# Nanobody mutations at the surface of a TIGR01244 family phosphatase

The target is a TIGR01244 family phosphatase from Betaproteobacteria.

Target sequence: MNFPHRWLTEKLAIAGQITPNELAEIEQAGIKSVICNRPDGEGGHQQPTAEELRAAAAALNIQFAYLPISPFGGTPAQAIQLGNLMESMPAPMLVFCASGGRSMGLIGLASQLGHKLPT

Starting nanobody, numbered sequentially along the chain: QWQLVESGGGLVQAGGSLRLSCTASGFTFSLYTMGWYRQTAGNEREWVAFITREGNTNYADSVKGRFTISRDNAKNTVYLQMNSLKPEDTAVYYCAATEGPDRGGFGEGAYWGQGTPVTVSS

Modelled complex:
């Protein structure tokens, strides 16, 4: 994948904001699921909407979930929701926000609460 | 010492309007993302709206089209205009401030006000 990303496990990657065009690279890397943690509108008009990304993912048979995390941080309830998504959605998967920071923090909390990460 | 002071809460009839204000001090307001949360007894604080330092806004689905967040950097104040109020909007409303969206961590680096109660009667 030719955009900035980091693999936390063999089956779990994080990134900053992705575009609909980058979903083709994500599919070619064998990623089966994408989870969006960035609230719509946070980055202004240049930010793709969750619905634009969902449509592009659907065209490539990539499963898509929208779990927005506010700039003030996630909650334990959202960490449980993310943990459930990571356990139920097909691996490998990509989780993203603006730069990956919120996504990494929420994954860490989900793991501390006992959720199994894709491996 | 930083401070966030909410005002404008109170009792209002369903279908009515309120405008909440939050005045900040002790930090450079124009560099902060500002937001509103609300909480009912026994529940987590729930996100209502935020406005970035660039002026980008986001709203919870339950308030979209009814609530408007705005900021006045000259007055160090963030506002929440609440229209078409429903009994379900009854909560304590909290002002929040953070330096940026990817500070990482749960609740880390955020400032919170003391809250202003809003009651919407049917």

Every structure and outcome here is a computed prediction, and none comes from measurement.

## The binder's CDR3 and CDR2

What does G104F do in the binder's CDR3? The mutant is predicted to bind more weakly than its parent, the starting design. G104 only grazes target G101, and the phenylalanine mutant cannot be placed reliably on the target, so the contacts leave the cause open.

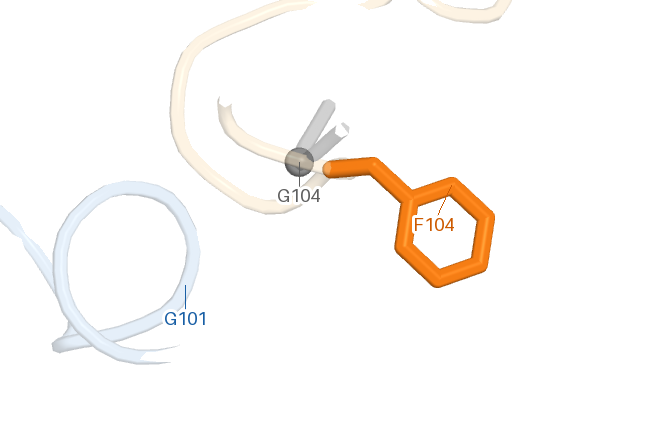
G104F beside target G101, with the old residue in gray, the new one in orange and the target in blue. Each close-up shows one of several predicted models, with close polar atoms joined by dashes; the description keeps to bonds found in a majority of the models.

How does D102Y, in the same loop, fare? Predicted affinity is lower. Binder D102 lies against target A98 and S99, hydrogen bonds to the backbone and side chain of S99, and forms a salt bridge with target R102. The mutant's binding geometry is uncertain, but a large, neutral tyrosine is unlikely to replace a compact carboxylate in these roles.

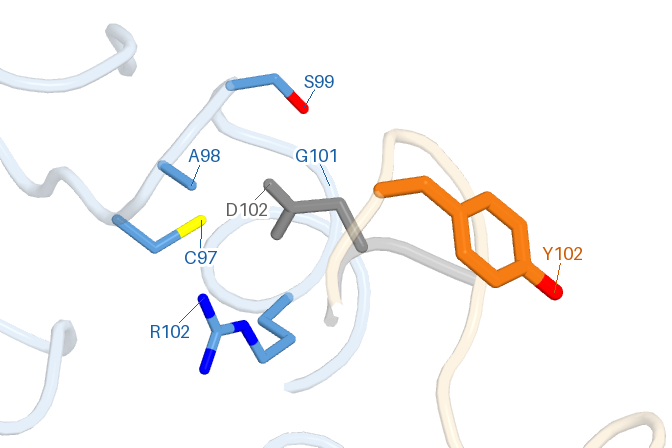
D102Y laid onto the parent's pose, with target C97, A98, S99, G101 and R102.

What follows from F50T in CDR2? The modelled interaction gets weaker, and the starting design remains the parent. The ring of binder F50 rests on target P39, E42 and P71. No dependable complex emerges with threonine, which is probably too short to span the two prolines.

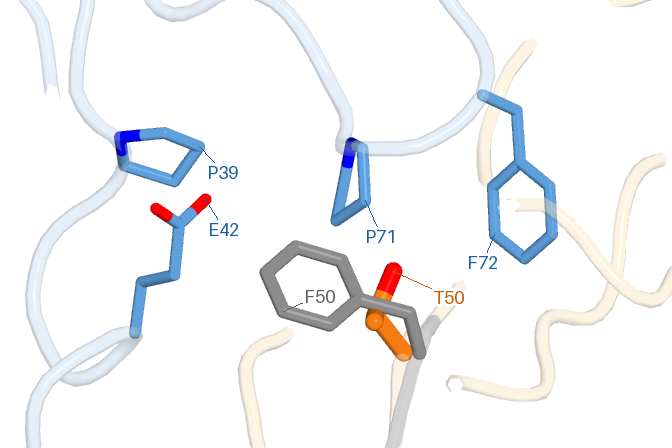
F50T laid onto the parent's pose, with target P39, E42, P71 and F72.

What happens when G100N gives a CDR3 glycine a side chain? This mutant is predicted to bind far more tightly and becomes the parent. Binder G100 only brushes target P71, and N100 has no lasting contact with the target. The gains appear further along the loop, where binder G105 and G107 form backbone-to-backbone hydrogen bonds with target G74 and F72, respectively. Asparagine is less flexible than glycine and may favor a loop shape that lines up these backbones.

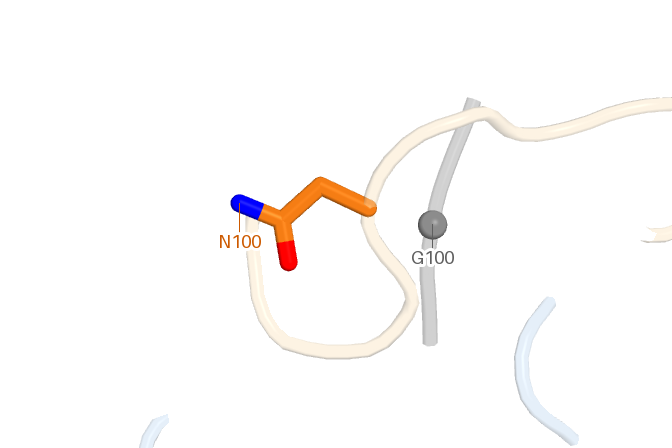
G100N, with no target residue near enough to be drawn.

## CDR1 and the middle of CDR3

With N100 in place, what is the effect of Y32L in CDR1? It is computed to be favorable and is carried forward. Neither tyrosine nor leucine keeps a contact with the target here. Elsewhere, binder A110 comes to rest against target F72, while binder D102 loses its packing against target G101. The benefit is presumably indirect, perhaps through the way CDR1 supports CDR3.

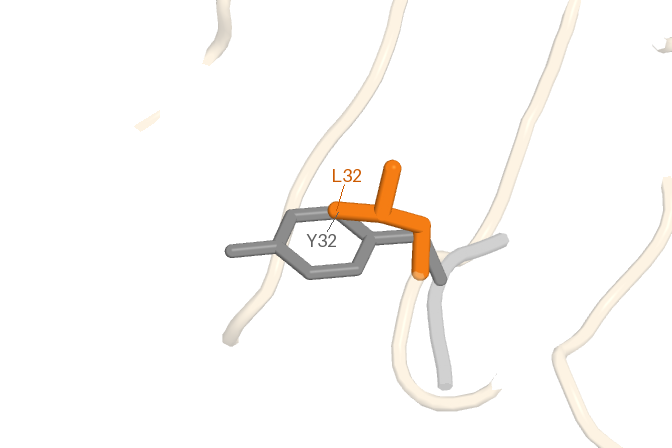
Y32L, with no target residue within drawing range.

How does G104F behave in a parent carrying L32 and N100? Predicted affinity is about the same, and glycine stays. Faint contacts with target G101 and R102 give way to an equally faint one with target G73. The earlier penalty for this mutation thus seems to depend on the surrounding binder sequence.

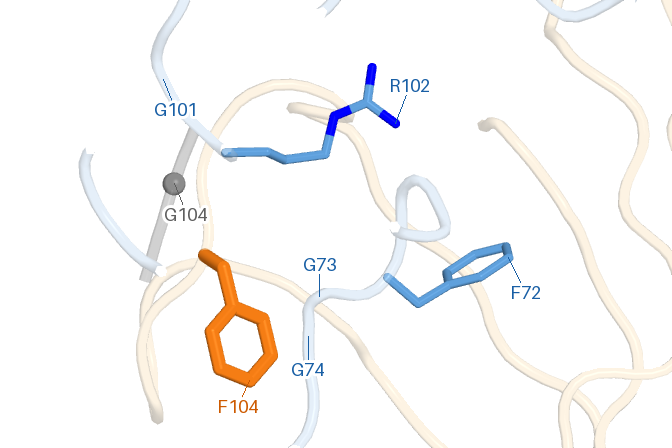
G104F with target F72, G73, G74, G101 and R102.

What about G35I, at the end of CDR1? The modelled interaction gets much weaker. Binder G35 sits just within reach of target F72, a ring also contacted by binder T33, Y37 and T98. The mutant has no well-defined placement, and a likely reason is that isoleucine fills space this ring needs.

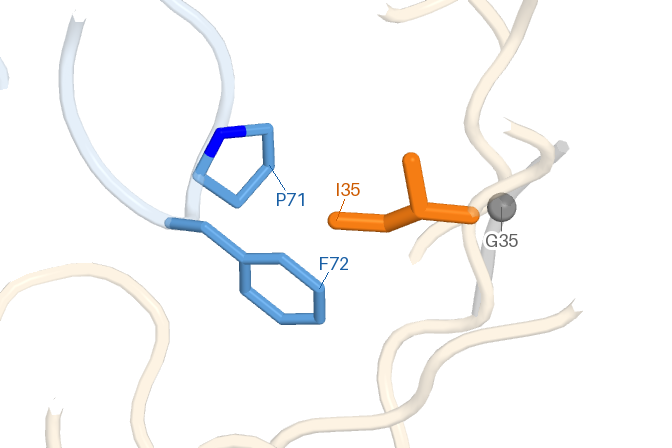
G35I with target P71 and F72.

## The target's S99 loop and the patch around P39

What comes of D102T, which puts a small polar residue in place of the binder's aspartate? Predicted affinity is far lower. The hydrogen bonds to target S99 and the salt bridge to target R102 disappear, leaving only glancing contacts with target A98, S99, G101 and R102. A hydroxyl apparently cannot stand in for the charged carboxylate.

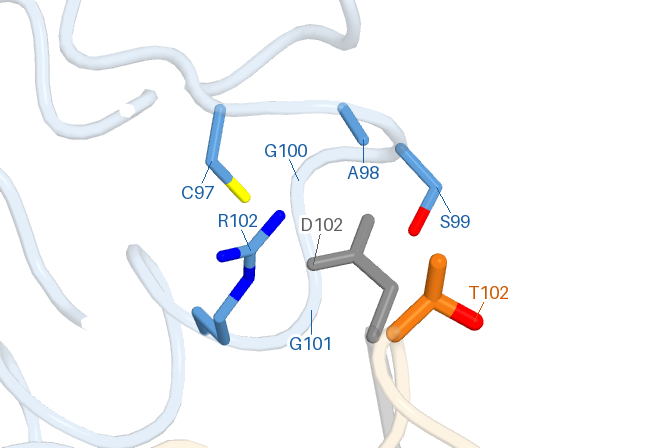
D102T with the target segment from C97 to R102.

Does G104Y change the binder's predicted affinity? It stays about level, and the parent is retained. Tyrosine skims target G101 and R102 just as glycine does, and neither its ring nor its hydroxyl finds a firm partner on the target.

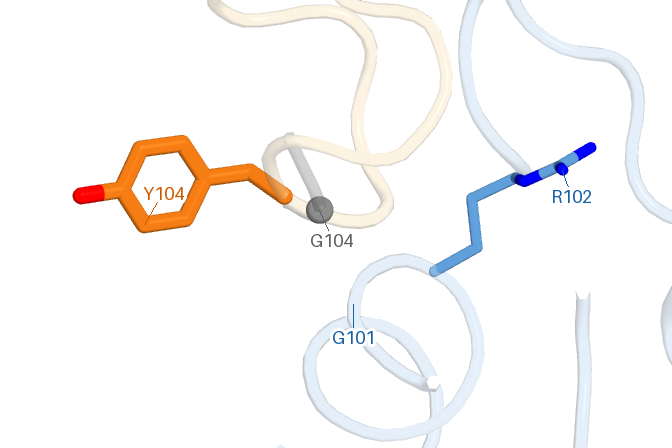
G104Y with target G101 and R102.

How does the parent with L32 and N100 respond to F50T? The mutation is computed to be strongly unfavorable. Binder F50 now covers target F72 as well as P39, E42 and P71, whereas the mutant settles into no convincing complex. The changes in CDR1 and CDR3 do not seem to compensate for losing this broad aromatic surface.

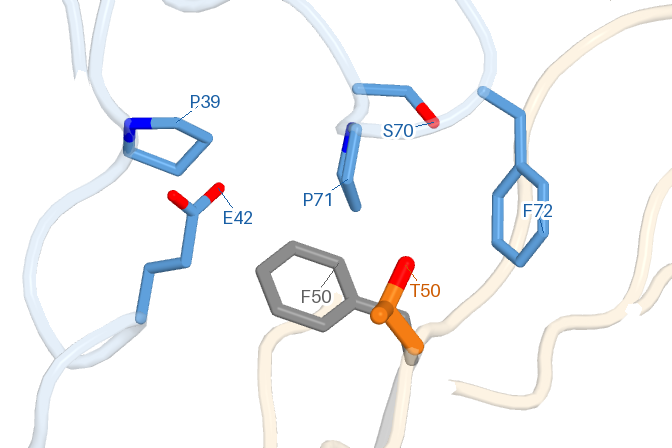
F50T with target P39, E42, S70, P71 and F72.

What does a nonpolar side chain do, as in D102V? This mutant is predicted to bind much more weakly. Its position on the target is unresolved, but valine's side chain can supply neither the aspartate's hydrogen bonds to target S99 nor its charge pairing with target R102. The same missing carboxylate could explain the tyrosine and threonine results.

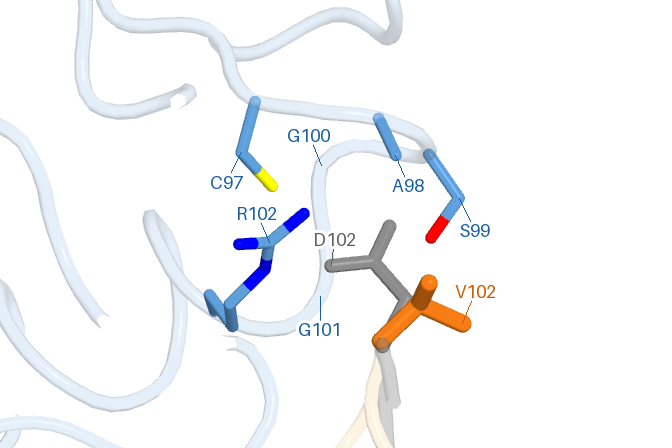
D102V with the target segment from C97 to R102.

What happens when N58S shortens a polar side chain in CDR2? The modelled interaction gets stronger, making this mutant the new parent. Serine keeps the hydrogen bond that asparagine makes to the backbone of target D40. Binder E44 gains packing against target T75 and A77, and binder F50 exchanges target F72 for S70. Meanwhile, binder P101 loses its contact with target P71 and its backbone hydrogen bond to target R102. The shorter side chain may let the nanobody sit differently, though no single contact accounts for the gain.

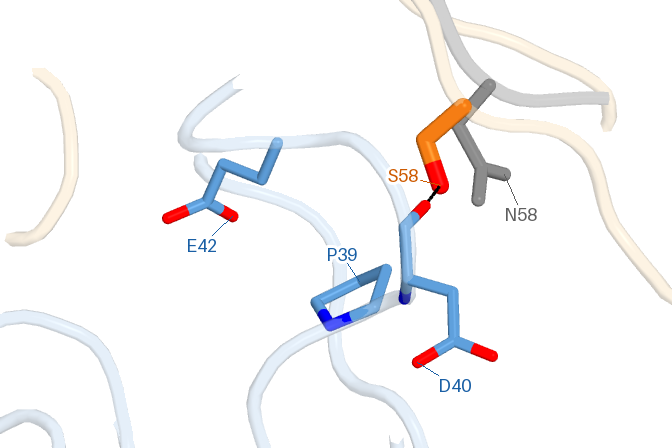
N58S with target P39, D40 and E42.

## Around target F72 and along CDR3

Does the hydroxyl removed by T33V matter in CDR1? The mutation is computed to be roughly neutral and is not carried forward. Threonine and valine have similar shapes, and both nestle against target P71 and F72. Shape appears to count for more than polarity here.

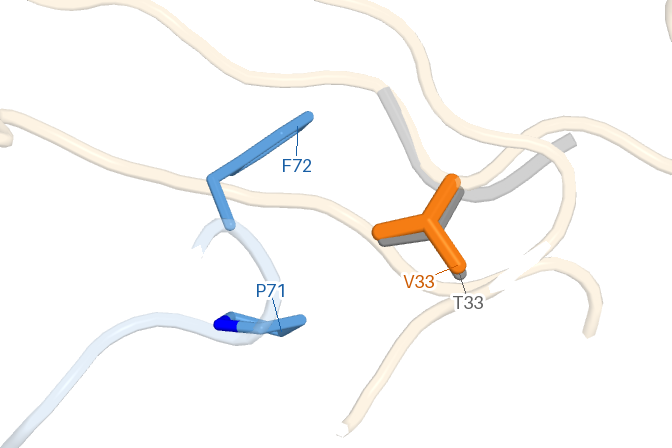
T33V with target P71 and F72.

What does a positive charge bring to CDR3 in G105R? Predicted affinity hardly moves, so the parent stands. Binder G105 lightly touches target F72 and G73, while arginine holds no persistent contact with the target and may simply face the solvent.

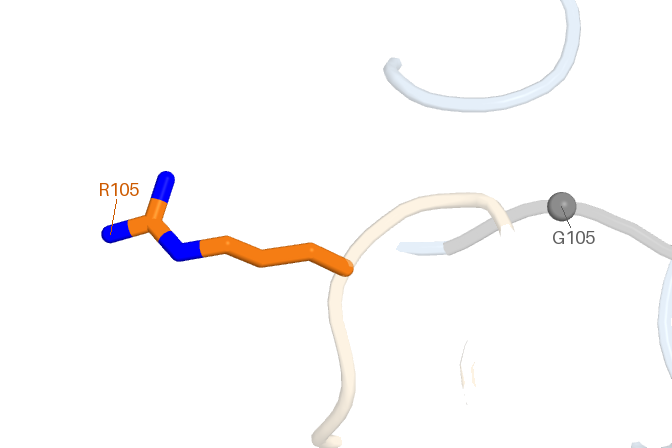
G105R with the parent laid onto the mutant's pose and no target residue near enough to be drawn.

How does the threonine-to-valine swap play out in CDR3, as T98V? The mutant is predicted to bind more weakly. Both side chains lie against target F72, and binder F50 regains contact with that ring. However, binder D102 loses a backbone-to-backbone hydrogen bond with target P71, and binder E44 and F106 lose packing against target T75 and G73, respectively. The threonine hydroxyl may help hold CDR3 in shape, which would explain why the same swap differs between positions 33 and 98.

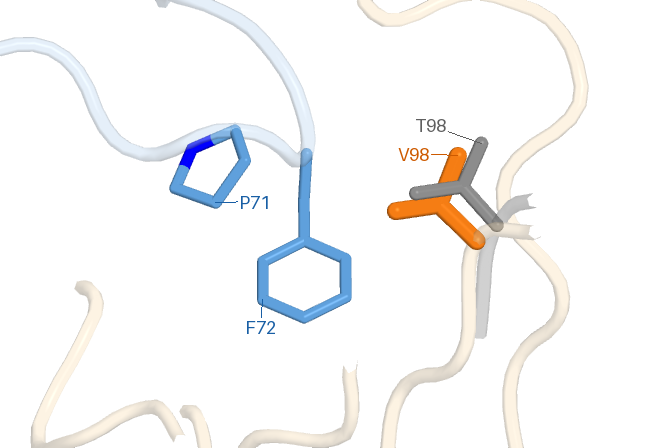
T98V with target P71 and F72.

What does G104F do once the parent also carries S58? The modelled interaction is essentially as strong as before, and glycine is kept. G104 brushes target G73, G101 and R102, whereas phenylalanine finds no regular partner. Binder F106 also loses its packing against target G73, with little apparent cost.

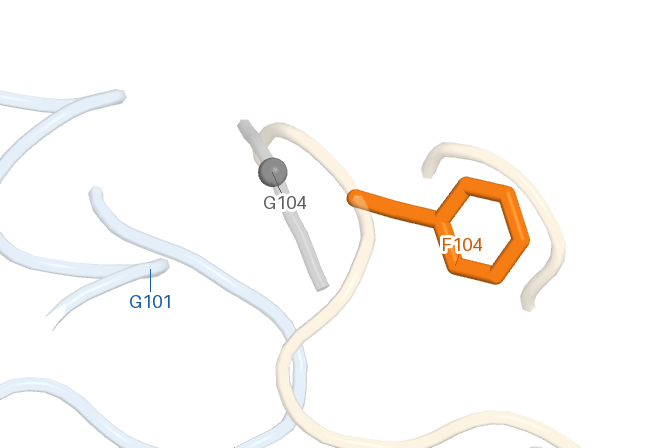
G104F with target G101.

What results from placing an aromatic ring in CDR1 with G35Y? Predicted affinity is much lower. The parent's glycine makes only slight contact with target F72, and the mutant yields no trustworthy arrangement of the two proteins. As with isoleucine, crowding is the likely cause: a residue with little contact can matter for the room it leaves.

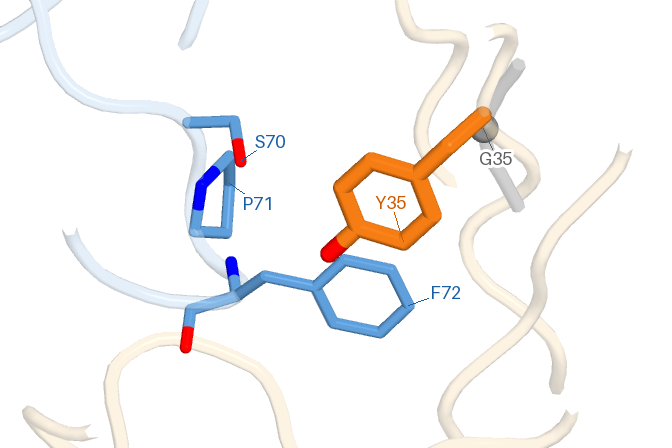
G35Y with target S70, P71 and F72.

How does D102V fare alongside S58? It is computed to be highly unfavorable. In this parent, binder D102 shares a backbone hydrogen bond with target P71, hydrogen bonds to target S99, and lies against target R102 in a salt bridge. The valine mutant cannot be positioned with any certainty, again suggesting that the carboxylate anchors CDR3.

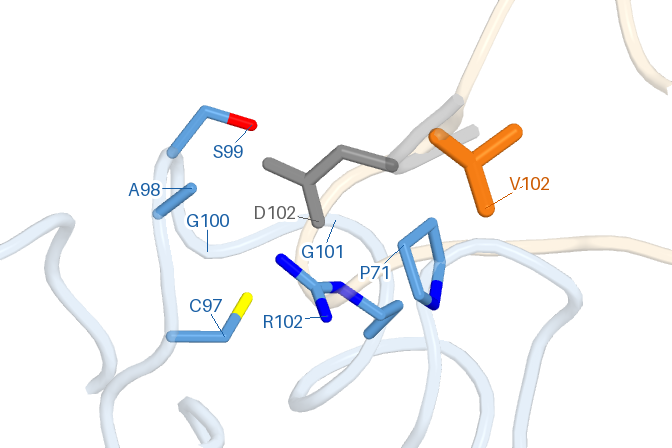
D102V laid onto the parent's pose, with target P71 and the segment from C97 to R102.

## The whole interface

The best design of the series carries Y32L, N58S and G100N. It is predicted to bind far more tightly than the starting nanobody, and its interface is modelled with confidence.

Its sequence: QWQLVESGGGLVQAGGSLRLSCTASGFTFSLLTMGWYRQTAGNEREWVAFITREGNTSYADSVKGRFTISRDNAKNTVYLQMNSLKPEDTAVYYCAATENPDRGGFGEGAYWGQGTPVTVSS

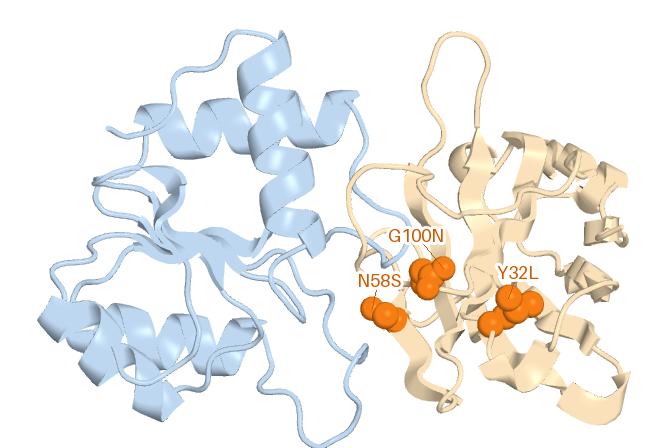
The whole final complex, with the target in pale blue, the binder in pale orange and the side chains that differ from the start as orange spheres.

The predictions favor a binder that surrounds target P71 and F72 while leaving them room. Binder T33, Y37, A96 and T98 contact the F72 ring, G107 bonds to its backbone, and F106 covers target G73 to T75. Position 33 accepts threonine or valine, but position 98 prefers threonine, and position 35 prefers glycine to the bulky residues tried.

Nearby, the models favor a broad aromatic side chain at binder position 50, which joins W47 over the target's prolines, and an aspartate at 102 to engage target S99 and R102. Binder position 58 bonds to the backbone of target D40, with serine preferred to asparagine. Binder Y37, E44 and N56 add hydrogen bonds to target S70, T75 and E42, respectively, although no mutant tests them.

Away from direct contact, the predictions favor leucine at binder position 32 and especially asparagine at 100, probably for their effects on loop shape. Aromatic rings at 104 and arginine at 105 bring no predicted gain. The changes to avoid most are filling the space at 35, trading the ring at 50 for a small side chain, and removing the carboxylate at 102.